The surface covered by the binder consisted of an exposed strand and a neighboring helix on a bacterial HicB family antitoxin, from a type II toxin-antitoxin system. The strand offered backbone hydrogen bonds, and the helix a hydrophobic patch bordered by charged residues. All structures and changes in binding described here were predicted, not measured.

Target: MKESALYAKIVEWSEEDQCFVGSAPGLVYGGCHGLDEKEVFDKLCQIVDEIIQLYHQEGKSLPPPTAGRDLANSLQQIA

Starting minibinder, 68 residues: SSYRVLKTKDGKRMYVFDEKTGVAYEYDVKEITKKQIADILRLDPELARQIIENFPQLADLVLEVLSQ

The two are predicted to dock like this:
Amino acid sequence: MKESALYAKIVEWSEEDQCFVGSAPGLVYGGCHGLDEKEVFDKLCQIVDEIIQLYHQEGKSLPPPTAGRDLANSLQQIA
Amino acid sequence: SSYRVLKTKDGKRMYVFDEKTGVAYEYDVKEITKKQIADILRLDPELARQIIENFPQLADLVLEVLSQ
Repeated sequence: MKESALYAKIVEWSEEDQCFVGSAPGLVYGGCHGLDEKEVFDKLCQIVDEIIQLYHQEGKSLPPPTAGRDLANSLQQIA
Repeated sequence: SSYRVLKTKDGKRMYVFDEKTGVAYEYDVKEITKKQIADILRLDPELARQIIENFPQLADLVLEVLSQ
């Protein structure tokens, strides 16, 4: 869903866990891990979609966006 | 503390949702560990009831953690 694109998704190597780990800061952490970076990213996309759906089912407003070229441009101020 | 336990329709994932921040922590129900349950209960012991209500198959694991 397009709302998922509002949230930065990070897949990173964890030296402690010896695997890739996915998170969406400010929205959801944990759960998606593995040795294939692309598979972990796909899982993360599913998890973010599920969290967004839970927000809608609860009638809650989504957290502030963390990603997007439009967001980056709007946050840019006098440098 | 304002945490809530939520589950997906297929029951494969458990979310611990922080009402104050809007942040969720996701757990794979099939792979969840005693340590992860213990960490959740440190946030709020009342979550034990919510975990068991949403995931009855985890009841023995939760009770084992509580008995420590």

The binder's third strand paired with target Leu27 and Tyr29. Its second strand lay against target Ile47, Ile51, Leu54 and Tyr55 on the helix. Around this patch, binder Arg4, Arg13 and Glu19 formed salt bridges with target Glu58, Glu50 and Lys60, respectively.

## Mutant 1: Glu26→Ala

Binder Glu26, in the third strand, hydrogen-bonded to the backbone of target Tyr29 and Gly31 and touched Ile47. Alanine ranked far better, and this mutant became the current lead. Ala26 paired backbone to backbone with both Tyr29 and Gly31, while binder Tyr15 gained contact with target Val28. The small side chain probably let the strands pair more closely.

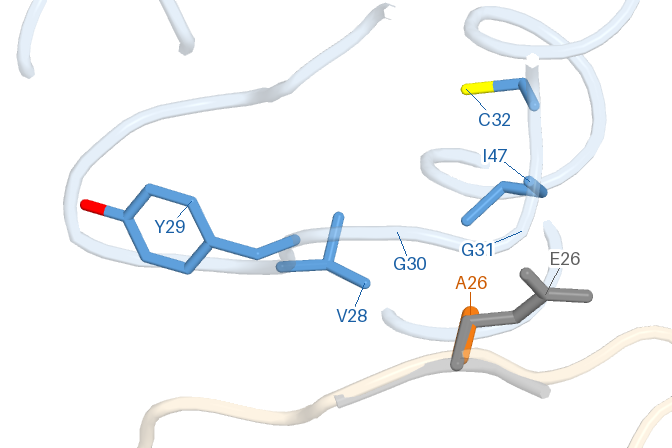
Glu26→Ala near target Tyr29, Gly31 and Ile47, with the old side chain gray, the new one orange and target residues blue. Throughout, dashed lines are the polar contacts of just the one model drawn; a bond that most other predictions lack is treated as absent in the text.

## Mutant 2: Tyr15→Trp/Ala26→Phe

Binder Tyr15, in the second strand, lay against target Val28, Ile47, Ile51 and Leu54 and hydrogen-bonded to Glu50, while binder Ala26 paired with the target strand. The calculation strongly disfavored enlarging both. The binder could not be placed reliably, perhaps because of crowding, and neither mutation could be blamed alone.

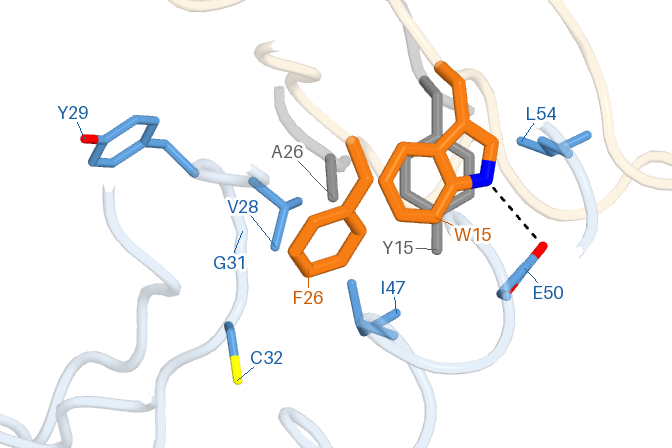
Tyr15→Trp/Ala26→Phe with target Val28, Tyr29, Ile47 and Leu54.

## Mutant 3: Phe17→Leu

In the binder's second strand, Phe17 rested on target Tyr55 and Lys60. Leucine was expected to help and was carried forward. It kept both partners; elsewhere, binder Leu6 reached target Glu58, and binder Arg13 lost a hydrogen bond to target Gln46. The smaller side chain may have let the sheet settle better against the helix.

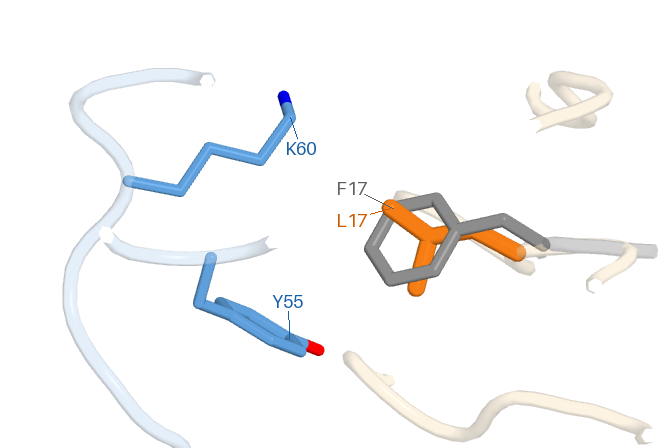
Phe17→Leu beside target Tyr55 and Lys60.

## Mutant 4: Glu31→Lys

Glu31, in a binder loop, only grazed target His33. Reversing its charge left the ranking about the same, and the mutation was not kept. Lysine found no lasting partner, suggesting that charge mattered little here.

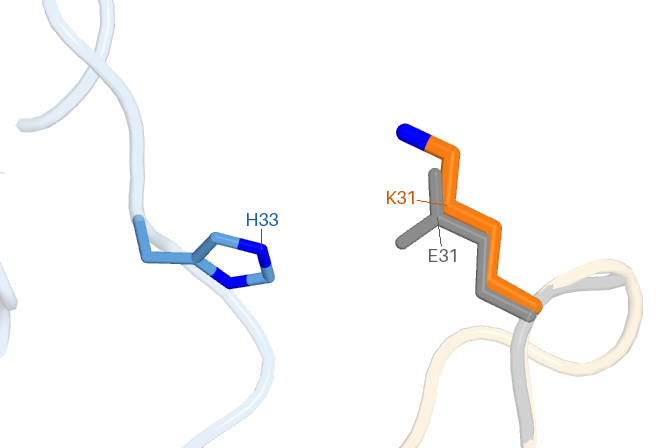
Glu31→Lys near target His33.

## Mutant 5: Ala26→Tyr/Glu31→Tyr

Binder Ala26 paired with target Tyr29 and Gly31, whereas binder Glu31 brushed target His33. The double mutant ranked far worse than the current lead. Tyr26 touched target Gly30, Gly31, Lys43 and Ile47 but lost the backbone bond to Gly31, and binder Arg13 left Ile47. Binder Tyr31 made no stable contact, so position 26 was the likelier cause, though this pair could not establish it.

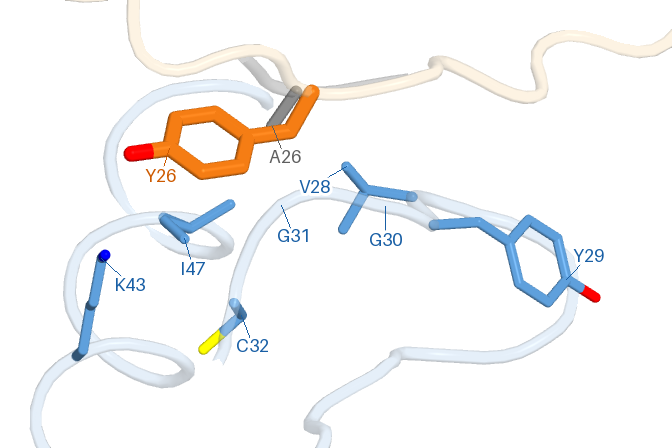
Ala26→Tyr among target Tyr29, Gly31, Lys43 and Ile47.

## Mutant 6: Gln36→Asn

Gln36, in the binder's first helix, had no persistent contact with the target. The calculation was essentially indifferent to shortening it, and glutamine stayed. Asparagine had no partner either, as suited a position outside the interface.

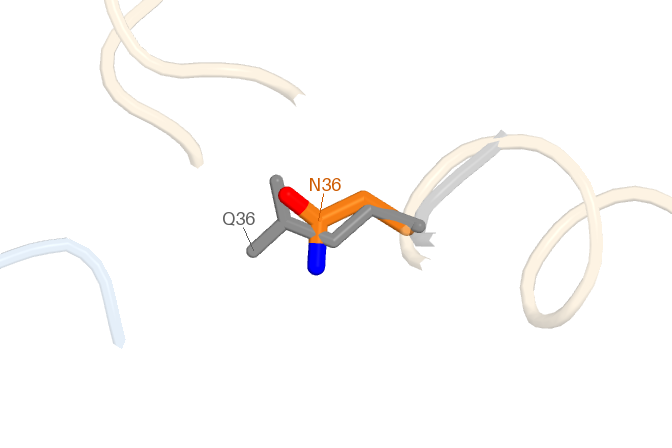
Gln36→Asn, with no target residue close enough to be drawn.

## Mutant 7: Tyr15→Gln

Binder Tyr15 spanned target Val28, Ile47, Glu50, Ile51 and Leu54. Glutamine was expected to hurt binding greatly. It retained only Ile51 and Leu54, and binder Asp10 came near the similarly charged target Glu50. A narrow, polar side chain was probably a poor cover for this broad hydrophobic patch.

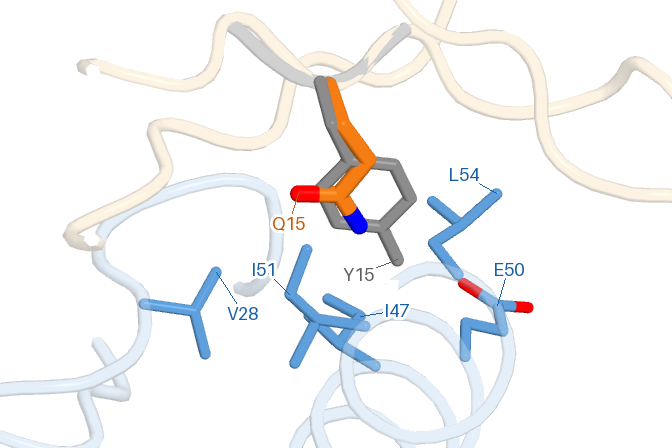
Tyr15→Gln facing target Val28, Ile47, Glu50, Ile51 and Leu54.

## Mutant 8: Ala26→Tyr

Binder Ala26, backbone-bonded to target Tyr29 and Gly31, was now changed to tyrosine alone. This was strongly disfavored by the calculation, so the mutation was harmful even without its companion from mutant 5. Both backbone bonds survived this time, and the ring touched target Gly30, Gly31, Cys32, Lys43 and Ile47. Lost bonds therefore could not explain the result; strain from fitting a ring into a tight space might.

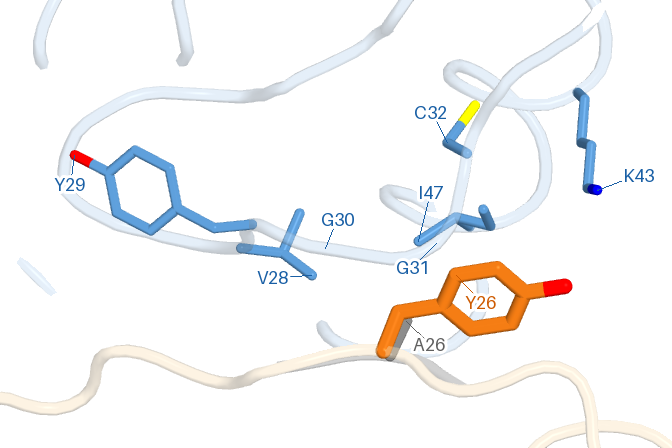
Ala26→Tyr beside target Gly30, Gly31, Cys32, Lys43 and Ile47.

## Mutant 9: Tyr15→Phe/Leu47→Val

Binder Tyr15 covered the hydrophobic patch and hydrogen-bonded to target Glu50; Leu47, in the binder's second helix, had no regular target partner. The pair ranked better, and both mutations entered the current lead. Phe15 kept the ring's packing without the hydrogen bond, binder Val47 stayed off the interface, and binder Ala24 lost contact with target Val28. Burying the hydroxyl may have cost more than its bond returned, but the two mutations were not separated.

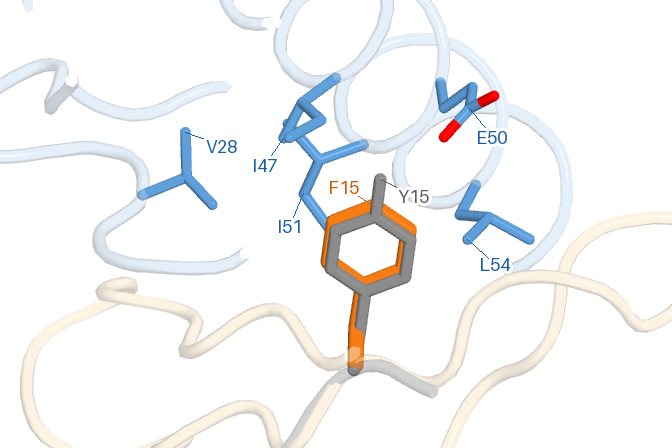
Tyr15→Phe against target Val28, Ile47, Glu50, Ile51 and Leu54.

## Mutant 10: Leu17→Phe

Binder Leu17 contacted target Tyr55 and Lys60. Restoring phenylalanine was disfavored by the calculation. The ring had the same partners, and binder Ala24 regained target Val28, but binder Leu6 lost target Glu58. This mirrored mutant 3, suggesting that bulk here affected how the neighboring strand sat.

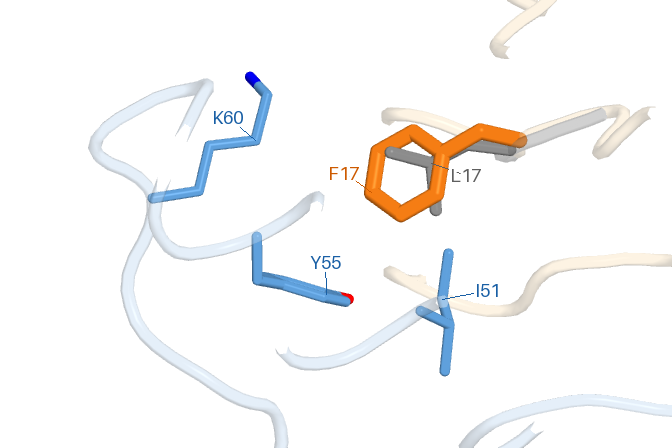
Leu17→Phe near target Ile51, Tyr55 and Lys60.

## Mutant 11: Ala26→Leu

Leucine replaced binder Ala26 opposite target Tyr29 and Gly31. The mutant ranked far worse. Leu26 kept the backbone bonds and touched target Ile47, but binder Arg13 lost its packing against target Ile47 and Glu50, and binder Phe15 also left Glu50. Despite a new backbone hydrogen bond from binder Lys9 to Glu50, the added bulk seemed to unsettle the neighbors.

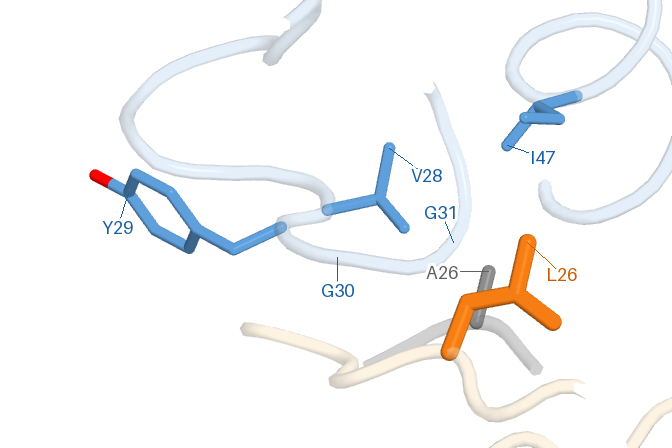
Ala26→Leu with target Tyr29, Gly31 and Ile47.

## Mutant 12: Arg13→Lys/Phe15→Val

Binder Arg13 lay on target Ile47 and formed a salt bridge with Glu50, beside the patch covered by binder Phe15. Changing both was expected to hurt. Lysine preserved the salt bridge, but valine reached only target Ile51 and Leu54. Binder Leu6 also lost Leu54, and binder Asp10 approached Glu50. Reduced hydrophobic coverage was a plausible cause, although either mutation could have contributed.

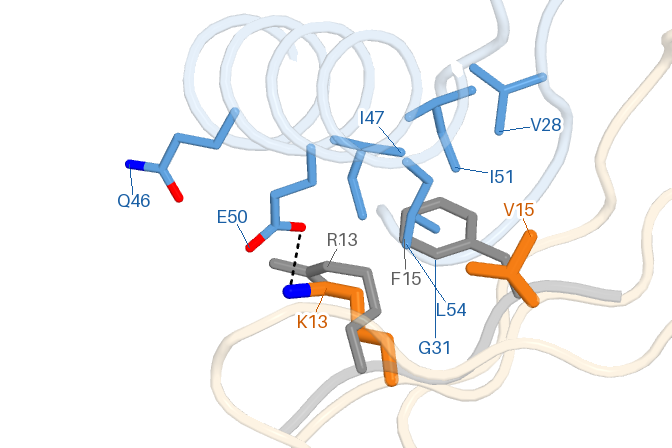
Arg13→Lys/Phe15→Val facing target Ile47, Glu50, Ile51 and Leu54.

## Mutant 13: Ala26→Val

Binder Ala26, paired with target Tyr29 and Gly31, received a short, branched side chain. Valine ranked worse, a milder setback than leucine or tyrosine. It preserved the pairing and added packing against target Val28, Gly31 and Ile47. Even this modest enlargement apparently exceeded the available room.

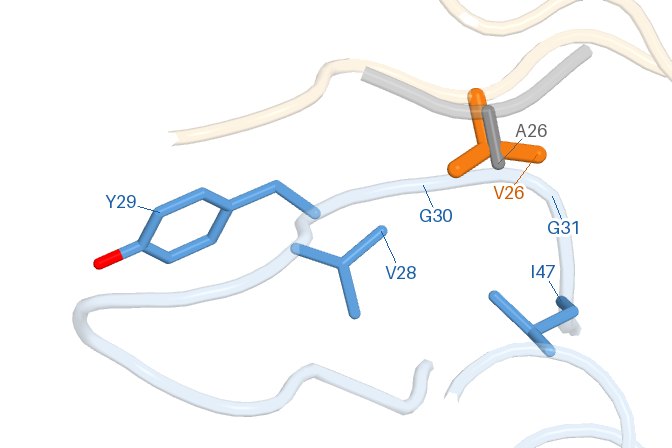
Ala26→Val beside target Val28, Tyr29, Gly31 and Ile47.

## Mutant 14: Glu19→Arg

Glu19, in a binder loop, formed a salt bridge with target Lys60. Arginine made no appreciable difference to the ranking and was not retained. It placed two positive charges close together, and binder Leu17 lost contact with Lys60. These contacts did not explain the neutral result, though water may have screened the charges.

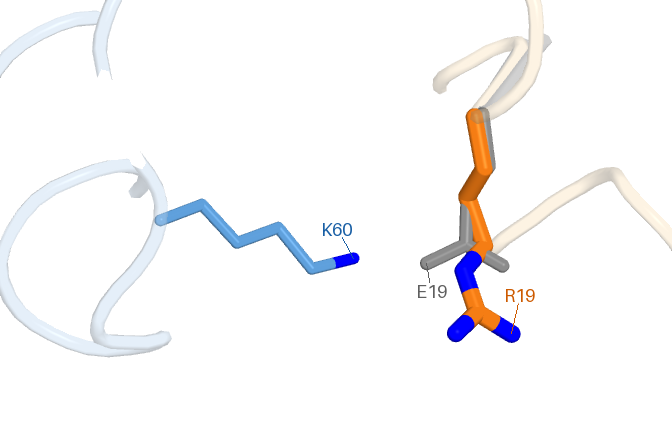
Glu19→Arg near target Lys60.

## Mutant 15: Tyr25→Phe/Glu31→Arg

Binder Tyr25, in the third strand, leaned on target Tyr29, while binder Glu31 had no lasting partner. The mutant ranked about level with the current lead, which stood. Phe25 still met Tyr29 and binder Arg31 remained unengaged, so the hydroxyl appeared dispensable.

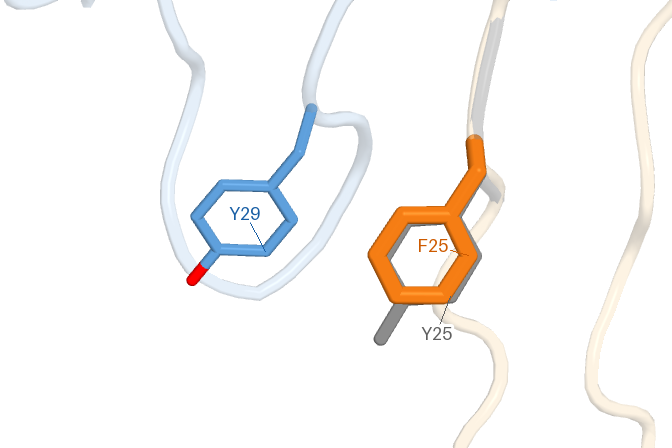
Tyr25→Phe against target Tyr29.

## Mutant 16: Lys7→Phe/Phe15→Met

Lys7, in the binder's first strand, skimmed target Leu54, and binder Phe15 bridged the target's strand and helix. The calculation disfavored this combination. Phe7 remained marginal, while Met15 held target Ile51 and Leu54 but lost Val28, Ile47 and Glu50. A flexible chain probably covered the patch less well than a ring, though that change was not isolated.

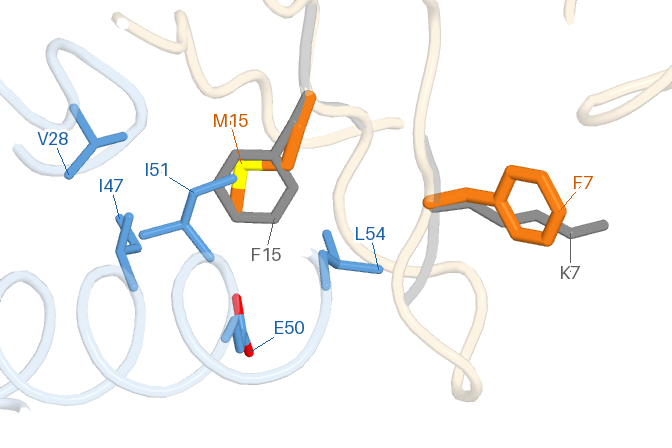
Lys7→Phe/Phe15→Met with target Val28, Ile47, Glu50, Ile51 and Leu54.

## Mutant 17: Phe15→Asn/Gly22→Val

Binder Phe15 filled the hydrophobic patch, and the backbone of binder Gly22, in the third strand, hydrogen-bonded to target Tyr55. Together the replacements were expected to hurt severely. No dependable bound arrangement emerged, so contacts could not explain the result. Loss of the ring, crowding at the former glycine, or both might have been responsible.

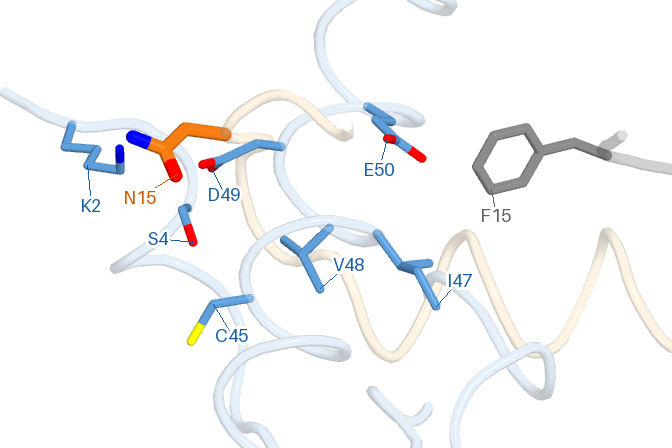
Phe15→Asn, with the mutant laid onto the earlier design's pose, near target Cys45, Ile47, Val48 and Glu50.

## What the target favored

The best design was mutant 9, carrying Tyr15→Phe/Phe17→Leu/Glu26→Ala/Leu47→Val. It ranked far better than the start, and its interface was predicted with confidence.

Final design: SSYRVLKTKDGKRMFVLDEKTGVAYAYDVKEITKKQIADILRLDPEVARQIIENFPQLADLVLEVLSQ

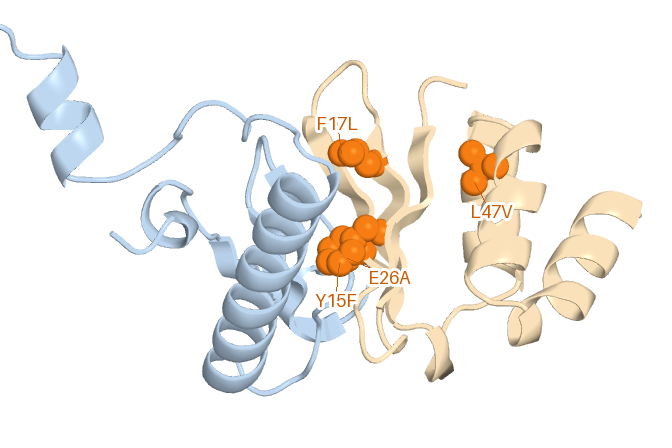
The final complex, with the target pale blue, the binder pale orange and side chains that differ from the start as orange spheres.

The predictions favored a binder that extended the target's sheet, with the backbones of binder Ala24 and Ala26 bonded to target Leu27, Tyr29 and Gly31. Binder Val23 and an aromatic ring at 25 lay against target Tyr29, and binder Gly22 bonded to target Tyr55. Over the helix, the preferred design placed phenylalanine at binder position 15 and leucine rather than phenylalanine at 17. Binder Arg4 and Arg13 supplied flanking salt bridges, although neither was tested alone, while charge reversal at 19 or 31 mattered little.

The calculations argued against anything larger than alanine at binder position 26, even when it added contacts, and against polar or slimmer replacements for the ring at 15 that left the hydrophobic patch partly uncovered.